The target is an HTH domain-containing protein from Flavobacteriales: MDIRIIIRIHNLVHIQQTGSPKSLAENLKLSERMVYHYLNYMKLEMNAPIVYNFKKQSYCYTEDAGFCFVRN

The starting antibody Fv, with heavy (HC) and light (LC) chains each numbered sequentially, is: VH: QVQLVQSGAELKKPGSSVKVSCKASGYTIYDNPTNWVKQAPGQGLEWIGRIYPALGKIHYNQDFKDKATLTVDKSTNTAYMELSSLRSEDTAVYYCARAKNKILLDWGQGTLVTVSS VL: DIQMTQSPSTLSASVGDRVTITCKASENIVHEVSWYQQKPGKAPKLLIYGAVSLYTGVPSRFSGSGSGTDFTLTISSLQPDDFATYYCGQNLYHPLTFGQGTKVEVK

Predicted structure:
Amino acid sequence: MDIRIIIRIHNLVHIQQTGSPKSLAENLKLSERMVYHYLNYMKLEMNAPIVYNFKKQSYCYTEDAGFCFVRN
Amino acid sequence: QVQLVQSGAELKKPGSSVKVSCKASGYTIYDNPTNWVKQAPGQGLEWIGRIYPALGKIHYNQDFKDKATLTVDKSTNTAYMELSSLRSEDTAVYYCARAKNKILLDWGQGTLVTVSS
Amino acid sequence: DIQMTQSPSTLSASVGDRVTITCKASENIVHEVSWYQQKPGKAPKLLIYGAVSLYTGVPSRFSGSGSGTDFTLTISSLQPDDFATYYCGQNLYHPLTFGQGTKVEVK
Repeated sequence: MDIRIIIRIHNLVHIQQTGSPKSLAENLKLSERMVYHYLNYMKLEMNAPIVYNFKKQSYCYTEDAGFCFVRN
Repeated sequence: QVQLVQSGAELKKPGSSVKVSCKASGYTIYDNPTNWVKQAPGQGLEWIGRIYPALGKIHYNQDFKDKATLTVDKSTNTAYMELSSLRSEDTAVYYCARAKNKILLDWGQGTLVTVSS
Repeated sequence: DIQMTQSPSTLSASVGDRVTITCKASENIVHEVSWYQQKPGKAPKLLIYGAVSLYTGVPSRFSGSGSGTDFTLTISSLQPDDFATYYCGQNLYHPLTFGQGTKVEVK
């Protein structure tokens, strides 16, 4: 796992601008499969409360971790 | 190492209740959601609900909202599920499981509850 | 609620075979699927999470793929320990829901 990619994913999730899994993969210059591995690592090993929001077309932090970054 | 140990098998009569325990070790149950899953004899898996004590949240499958009650005892690191008004269709193995982000990671060994007249 | 449909329901195989089990979600769940193995009298064990990632201690002969609504669990070379029932489950929304199971049995 490259920590620089984790930080980039975190920043995009935080501002709710990851795009779809495909868009995120294109942005990071990774395969979709590799993006899933990064997200899975963040969710389980780092306990990051990440969920995909279809309305926003982005991964977001959820209320289940005590907060959800819901933008106006 | 994470382990969930459940209470032993129960033989119950219709109309009674049962309380199944799930003692966790290797992690704190307060900070990790505990999920409960039903498996009727020869059947698949059915999610009952989950309890997340640190957030003060309990979510029930609508099918179990009037059947199951989930609680936690932080001091003993133990989760509980109580089933009320037992009927024959409640006969099943009941599992507790630790979750992160809705992913069920580690499971207890299961508790057989048998309801017969 | 999201329905998960597995196929086949039963699969006969020999040691060394490549085994493929499929799971279809009733709606787009991106990659939020897990795969579990269950042997008679035992609790389910997590194998794969997030469609693609192996859980700790799971042999590398197990792999997962797919996204959206169509997902696959593959066992590259079936071992004697792999005869069991396999379940997929979606992890996107409550209630969590599972496929009906696929029993892998000796041919």

All structures and effects here come from a structural model, so they are plausible predictions that no experiment has checked.

Trial 1 combines HC L55I + HC L105T + LC N28I, and predicted affinity is lower. HC Ile55 in CDR-H2 only grazes target Asp64, which leucine packs against. HC Thr105 still meets target Leu44, and LC Ile28 target Phe54. Looser packing at 55 or a more polar partner for Leu44 could be responsible.

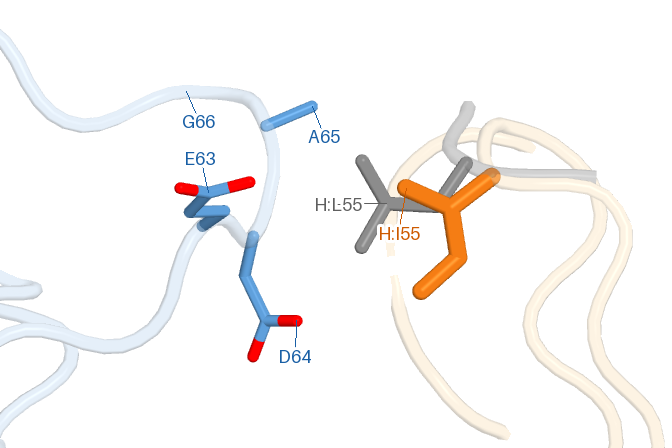
HC L55I is shown by target Asp64 and Ala65, with the old side chain gray, the new one orange and the target blue. Here and below, any dashes link polar atoms that lie close in one sampled model; only those that persist from model to model count as bonds in the text.

In trial 2, LC Y49G + LC Y93K is predicted to bind far worse. The framework residue LC Tyr49 lies against target Asn40 and Leu44; glycine keeps the backbone hydrogen bond to Asn40 but has nothing to pack with. LC Lys93 gives up only a faint contact with target Phe54, so the missing ring at 49 is the likelier cause.

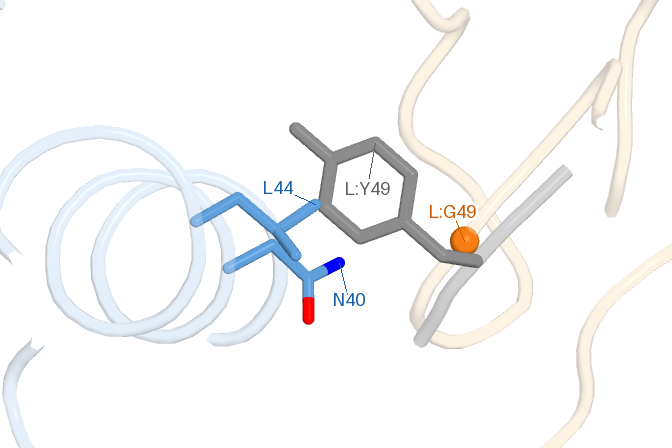
LC Y49G is shown with target Asn40 and Leu44.

Trial 3, HC A54K + HC K100R, is predicted to be beneficial. In CDR-H3, Arg100 keeps lysine's hydrogen bond to the target Leu44 backbone and shifts its packing from Leu44 to Asn47. Its broad, positive guanidinium may suit the carbonyls at this helix end. HC position 54 makes no steady contact either way, though an indirect effect is possible. Both mutations enter the baseline.

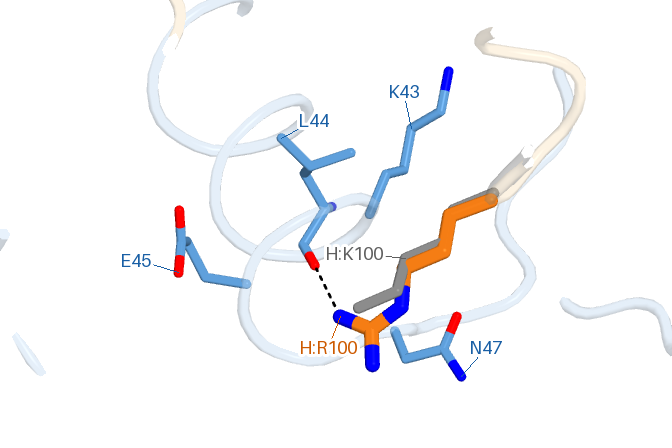
HC K100R is shown with target Leu44 and Asn47.

With HC Y52R + LC Y49W + LC V52P in trial 4, predicted affinity is much lower. HC Arg52 gains a salt bridge to target Asp64, while LC Trp49 and Pro52 keep their predecessors' packing partners. However, Trp49 loses the backbone hydrogen bond to target Asn40, LC Ser53 its bond to target His37, and LC Tyr55 its contact with target Leu44. The larger ring or rigid proline may distort CDR-L2.

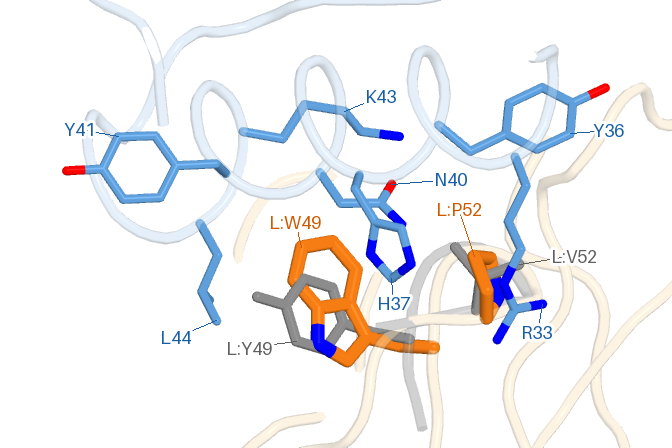
LC V52P and LC Y49W are shown with target Arg33, Tyr36, His37, Asn40 and Leu44.

Trial 5 tests HC P33D + HC N101I + LC Y55F, which is predicted to be deleterious. HC Asn101 hydrogen-bonds to the backbone of target Lys43 and Ala48; isoleucine packs on Lys43 and Pro49 but cannot replace those bonds. LC Phe55 also loses tyrosine's contact with target Leu44. Either loss could matter, while HC position 33 has no steady contact.

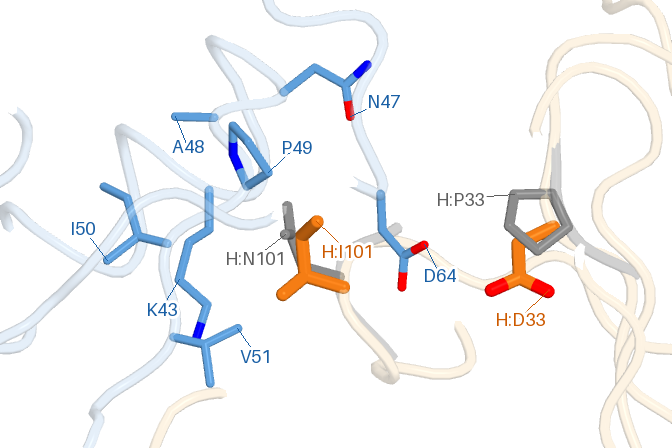
HC N101I and HC P33D are shown with target Lys43, Ala48, Pro49 and Asp64.

For trial 6, HC K102G + LC Y93F, the design is predicted to bind worse. HC Lys102 has no steady contact to lose in this baseline, and LC Phe93 adds packing on target Phe54 and Arg71. The contacts do not explain the result, although glycine may loosen CDR-H3.

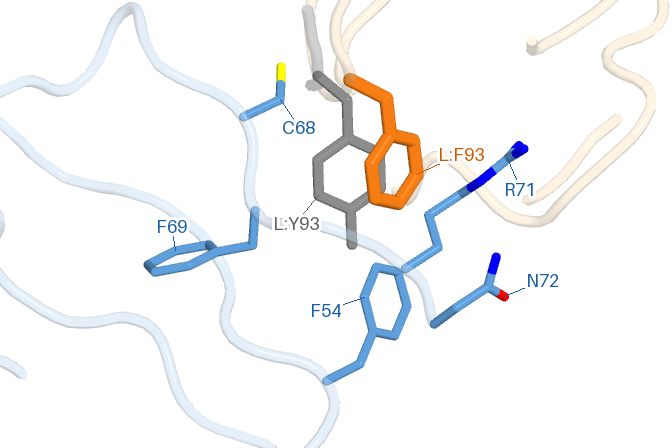
LC Y93F is shown with target Phe54 and Arg71.

Trial 7 makes HC I103V + LC V52L, and predicted affinity is lower. HC Val103 packs on target Leu44, which isoleucine only brushes. LC Leu52 still meets target Arg33, Tyr36 and His37, but two backbone hydrogen bonds disappear: LC Tyr49 to target Asn40 and LC Gly64 to target Arg33. The longer leucine may prop the light chain away from this helix.

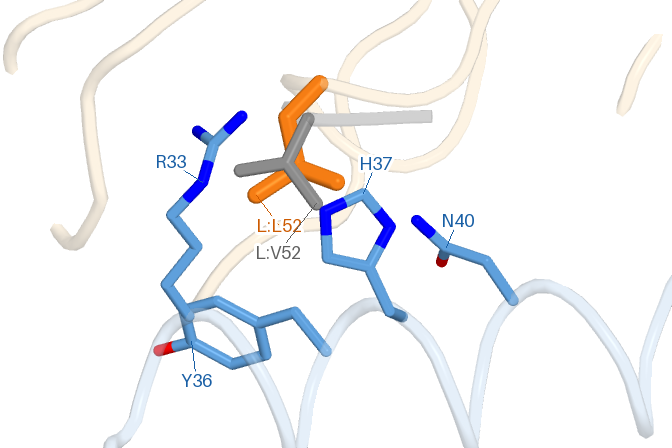
LC V52L is shown with target Arg33, Tyr36 and His37.

HC P33L + LC V30Y + LC Y49G, in trial 8, is predicted to be strongly deleterious. The model cannot place the antibody reliably, so the new contacts are unknown. Tyrosine may crowd the patch of target Pro21, Tyr52 and Phe54 where LC Val30 sits, and the LC Tyr49 ring is again missing.

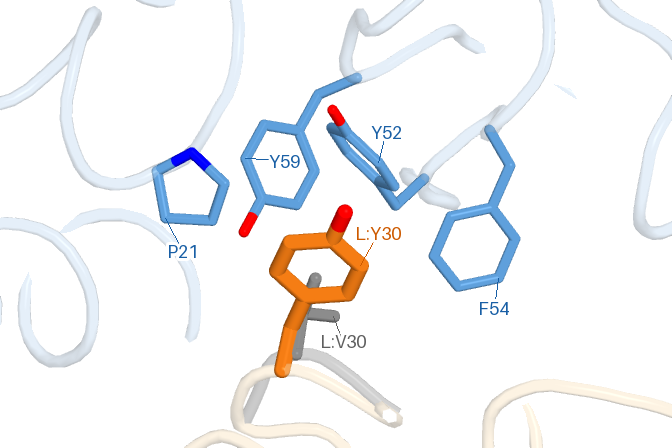
LC V30Y is shown with target Pro21, Tyr52 and Phe54.

Trial 9 brings HC L105E + LC S53Y + LC Y93W and is predicted to bind far worse, with no dependable binding geometry. Glutamate puts a charge where HC Leu105 meets hydrophobic target Leu44. Tyrosine replaces the small LC Ser53, which hydrogen-bonds to target His37 and Asn40. Both are plausible causes, but neither is isolated.

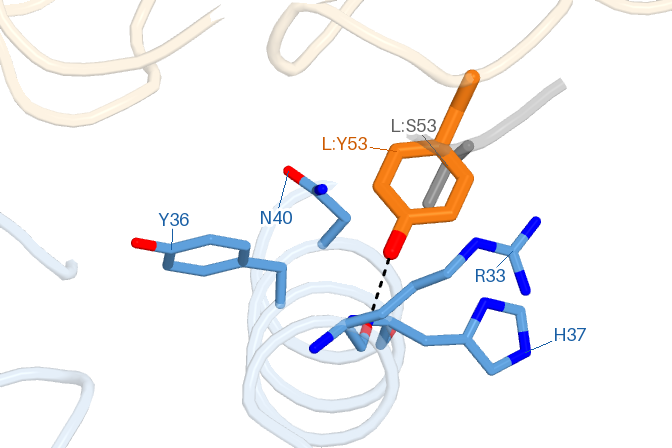
LC S53Y is shown with target His37 and Asn40.

In trial 10, LC E32D + LC Y93F + LC H94D is predicted to be roughly neutral. The shorter LC Asp32 keeps the salt bridge to target Lys43, suggesting that either acid can serve. LC Phe93 packs on target Phe54, and LC position 94 has no steady partner. The baseline stays unchanged.

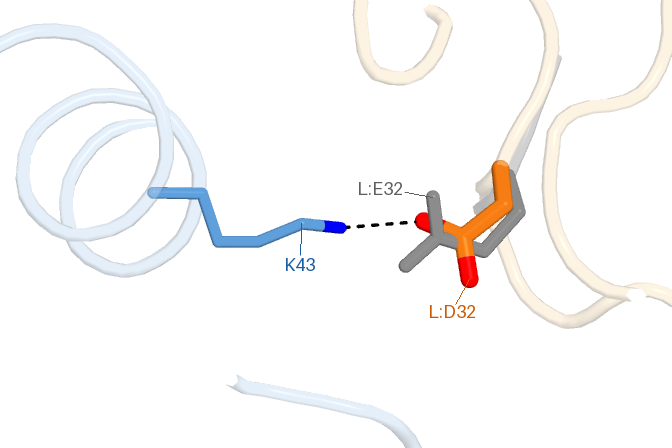
LC E32D is shown with target Lys43.

Predicted affinity for trial 11, HC L55H + LC V30G, is lower. LC Gly30 abandons target Pro21 and Tyr52 and scarcely reaches Phe54. LC His31 loses its hydrogen bond to target Tyr59, and LC Leu92 its packing on Phe54, so valine may steady this whole corner. HC His55 also gives up leucine's packing on target Asp64.

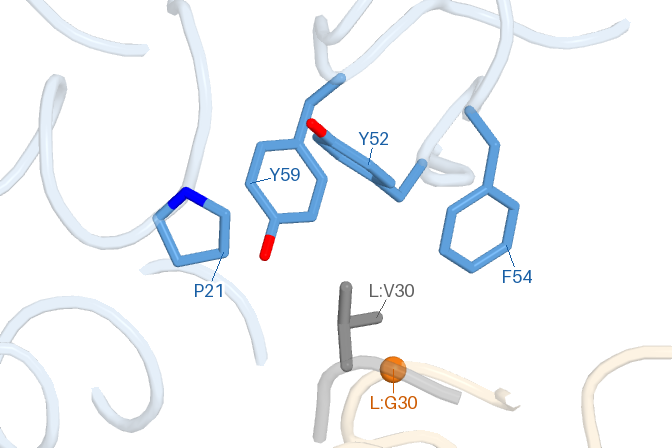
LC V30G is shown with target Pro21, Tyr52, Phe54 and Tyr59.

Trial 12, HC K57A + HC R100Y, is predicted to be highly deleterious. HC Tyr100 packs on target Leu44 and Asn47 but loses the hydrogen bond to the Leu44 backbone, and LC Tyr55 slips off Leu44. Packing seems a poor substitute for arginine's charged donor. HC Lys57 has no steady contact here, though losing its charge could contribute.

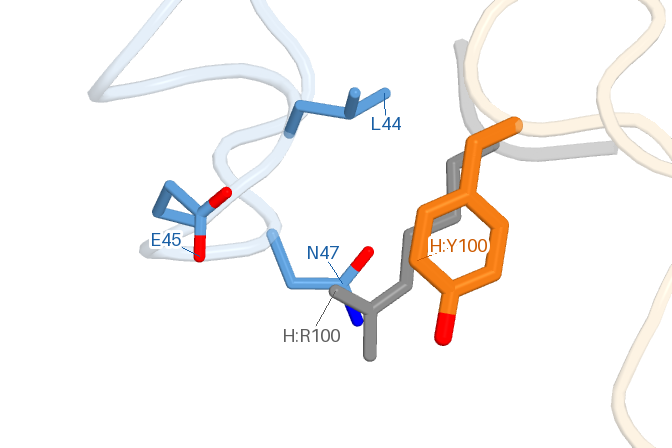
HC R100Y is shown with target Leu44 and Asn47.

Trial 13 joins HC L104V + LC L92Q + LC Y93F, and predicted affinity is higher. In CDR-L3, Gln92 keeps leucine's packing on target Phe54 and adds a hydrogen bond to the backbone of target Tyr52, a strand residue. LC Phe93 also packs on Phe54, while HC Val104 makes no steady contact. Earlier combinations containing Y93F brought no gain, which points to Gln92 without isolating it. All three join the baseline.

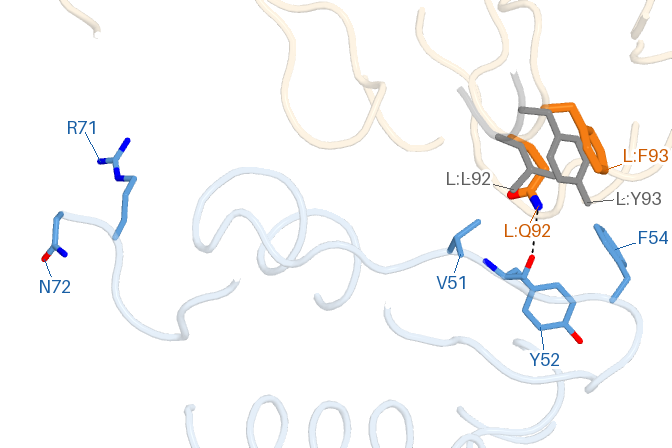
LC L92Q and LC Y93F are shown with target Tyr52 and Phe54.

With HC R100Q + LC Y49E + LC S53Y, trial 14 is predicted to bind much worse. HC Gln100 still bonds to the target backbone but loses arginine's charge and packing. LC Glu49 keeps only the target Leu44 contact. LC Tyr53 reaches target Tyr41 and Glu45 but drops serine's bonds to His37 and Asn40. The new contacts apparently cannot repay the disruption around Asn40.

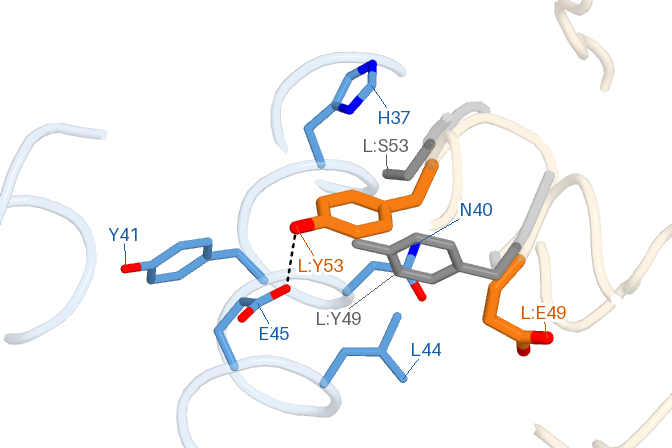
LC S53Y and LC Y49E are shown with target His37, Asn40, Tyr41, Leu44 and Glu45.

Trial 15 changes CDR-L2 with LC G50S + LC S53N + LC Y55F, and predicted affinity is far lower. The modelled placement is too uncertain to read. In the baseline, the LC Gly50 backbone and LC Ser53 both hydrogen-bond to target Asn40, so larger residues may not fit.

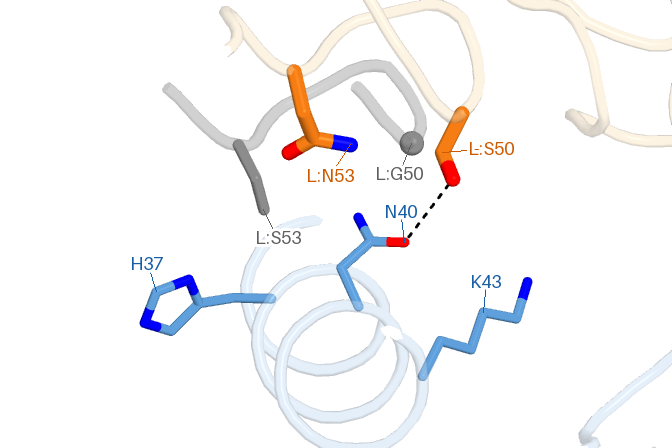
LC S53N and LC G50S are shown with target His37 and Asn40.

LC H31F + LC Q92W, in trial 16, is predicted to be very deleterious and yields no trustworthy complex. Phenylalanine cannot make the hydrogen bond from LC His31 to target Tyr59. Bulky tryptophan probably forfeits the bond from LC Gln92 to the target Tyr52 backbone.

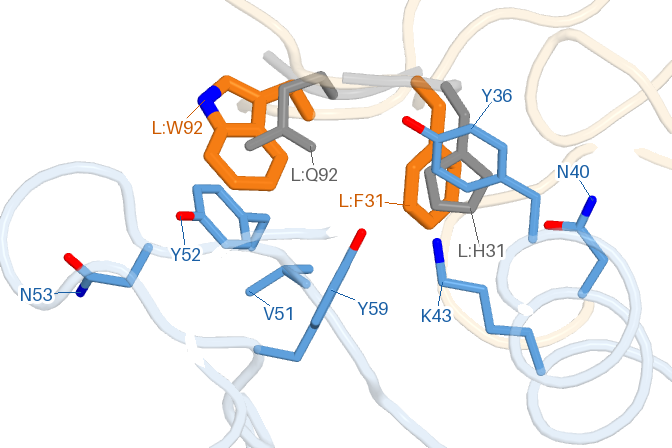
LC H31F and LC Q92W are shown with target Tyr36, Tyr52 and Tyr59.

In trial 17, LC G50A + LC Y55V is predicted to bind far worse, again without a reliable placement. Even a methyl group at LC position 50 may crowd target Asn40, and valine may fall short of target Leu44. Both trials that replace Gly50 also replace Tyr55, so their effects cannot be separated.

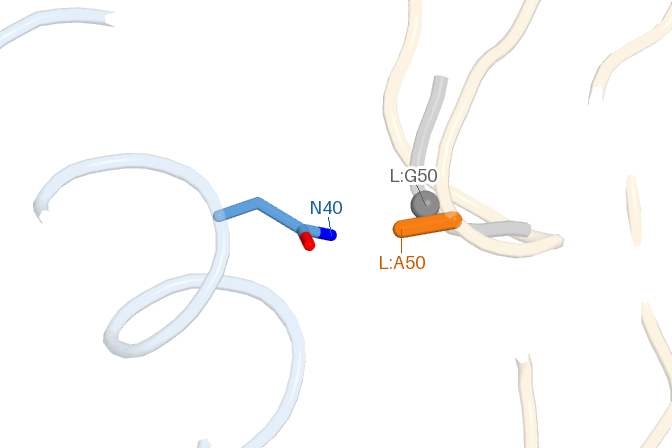
LC G50A is shown with target Asn40.

The best design comes from trial 13 and is predicted to bind better than the start. It carries HC A54K + HC K100R + HC L104V + LC L92Q + LC Y93F: VH: QVQLVQSGAELKKPGSSVKVSCKASGYTIYDNPTNWVKQAPGQGLEWIGRIYPKLGKIHYNQDFKDKATLTVDKSTNTAYMELSSLRSEDTAVYYCARARNKIVLDWGQGTLVTVSS VL: DIQMTQSPSTLSASVGDRVTITCKASENIVHEVSWYQQKPGKAPKLLIYGAVSLYTGVPSRFSGSGSGTDFTLTISSLQPDDFATYYCGQNQFHPLTFGQGTKVEVK

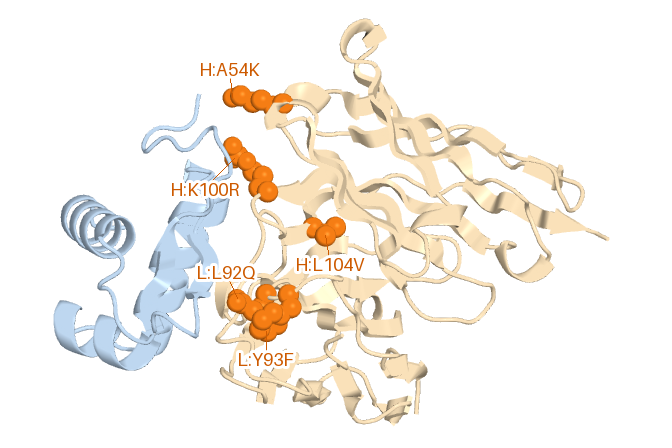
The whole final complex is shown with the target pale blue, the binder pale orange and side chains that differ from the start as orange spheres.

The predictions favor a close fit along the target helix from Arg33 to Leu44, with LC Tyr49 and small residues at LC Gly50, Val52 and Ser53. Around target Leu44, they favor packing from LC Tyr55 and HC Leu105, with HC Arg100 and Asn101 bonding to the target backbone. Target Lys43 pairs with an acid at LC position 32. Target Tyr52, Phe54 and Tyr59 suit a compact hydrophobe at LC 30, hydrogen-bonding residues at LC 31 and 92, and an aromatic ring at LC 93.

Since every trial changes several residues, these preferences are inferences. The predictions argue against adding bulk beside target Asn40, removing the side chains of LC Tyr49 or Val30, and trading hydrogen bonds for hydrophobic contact alone.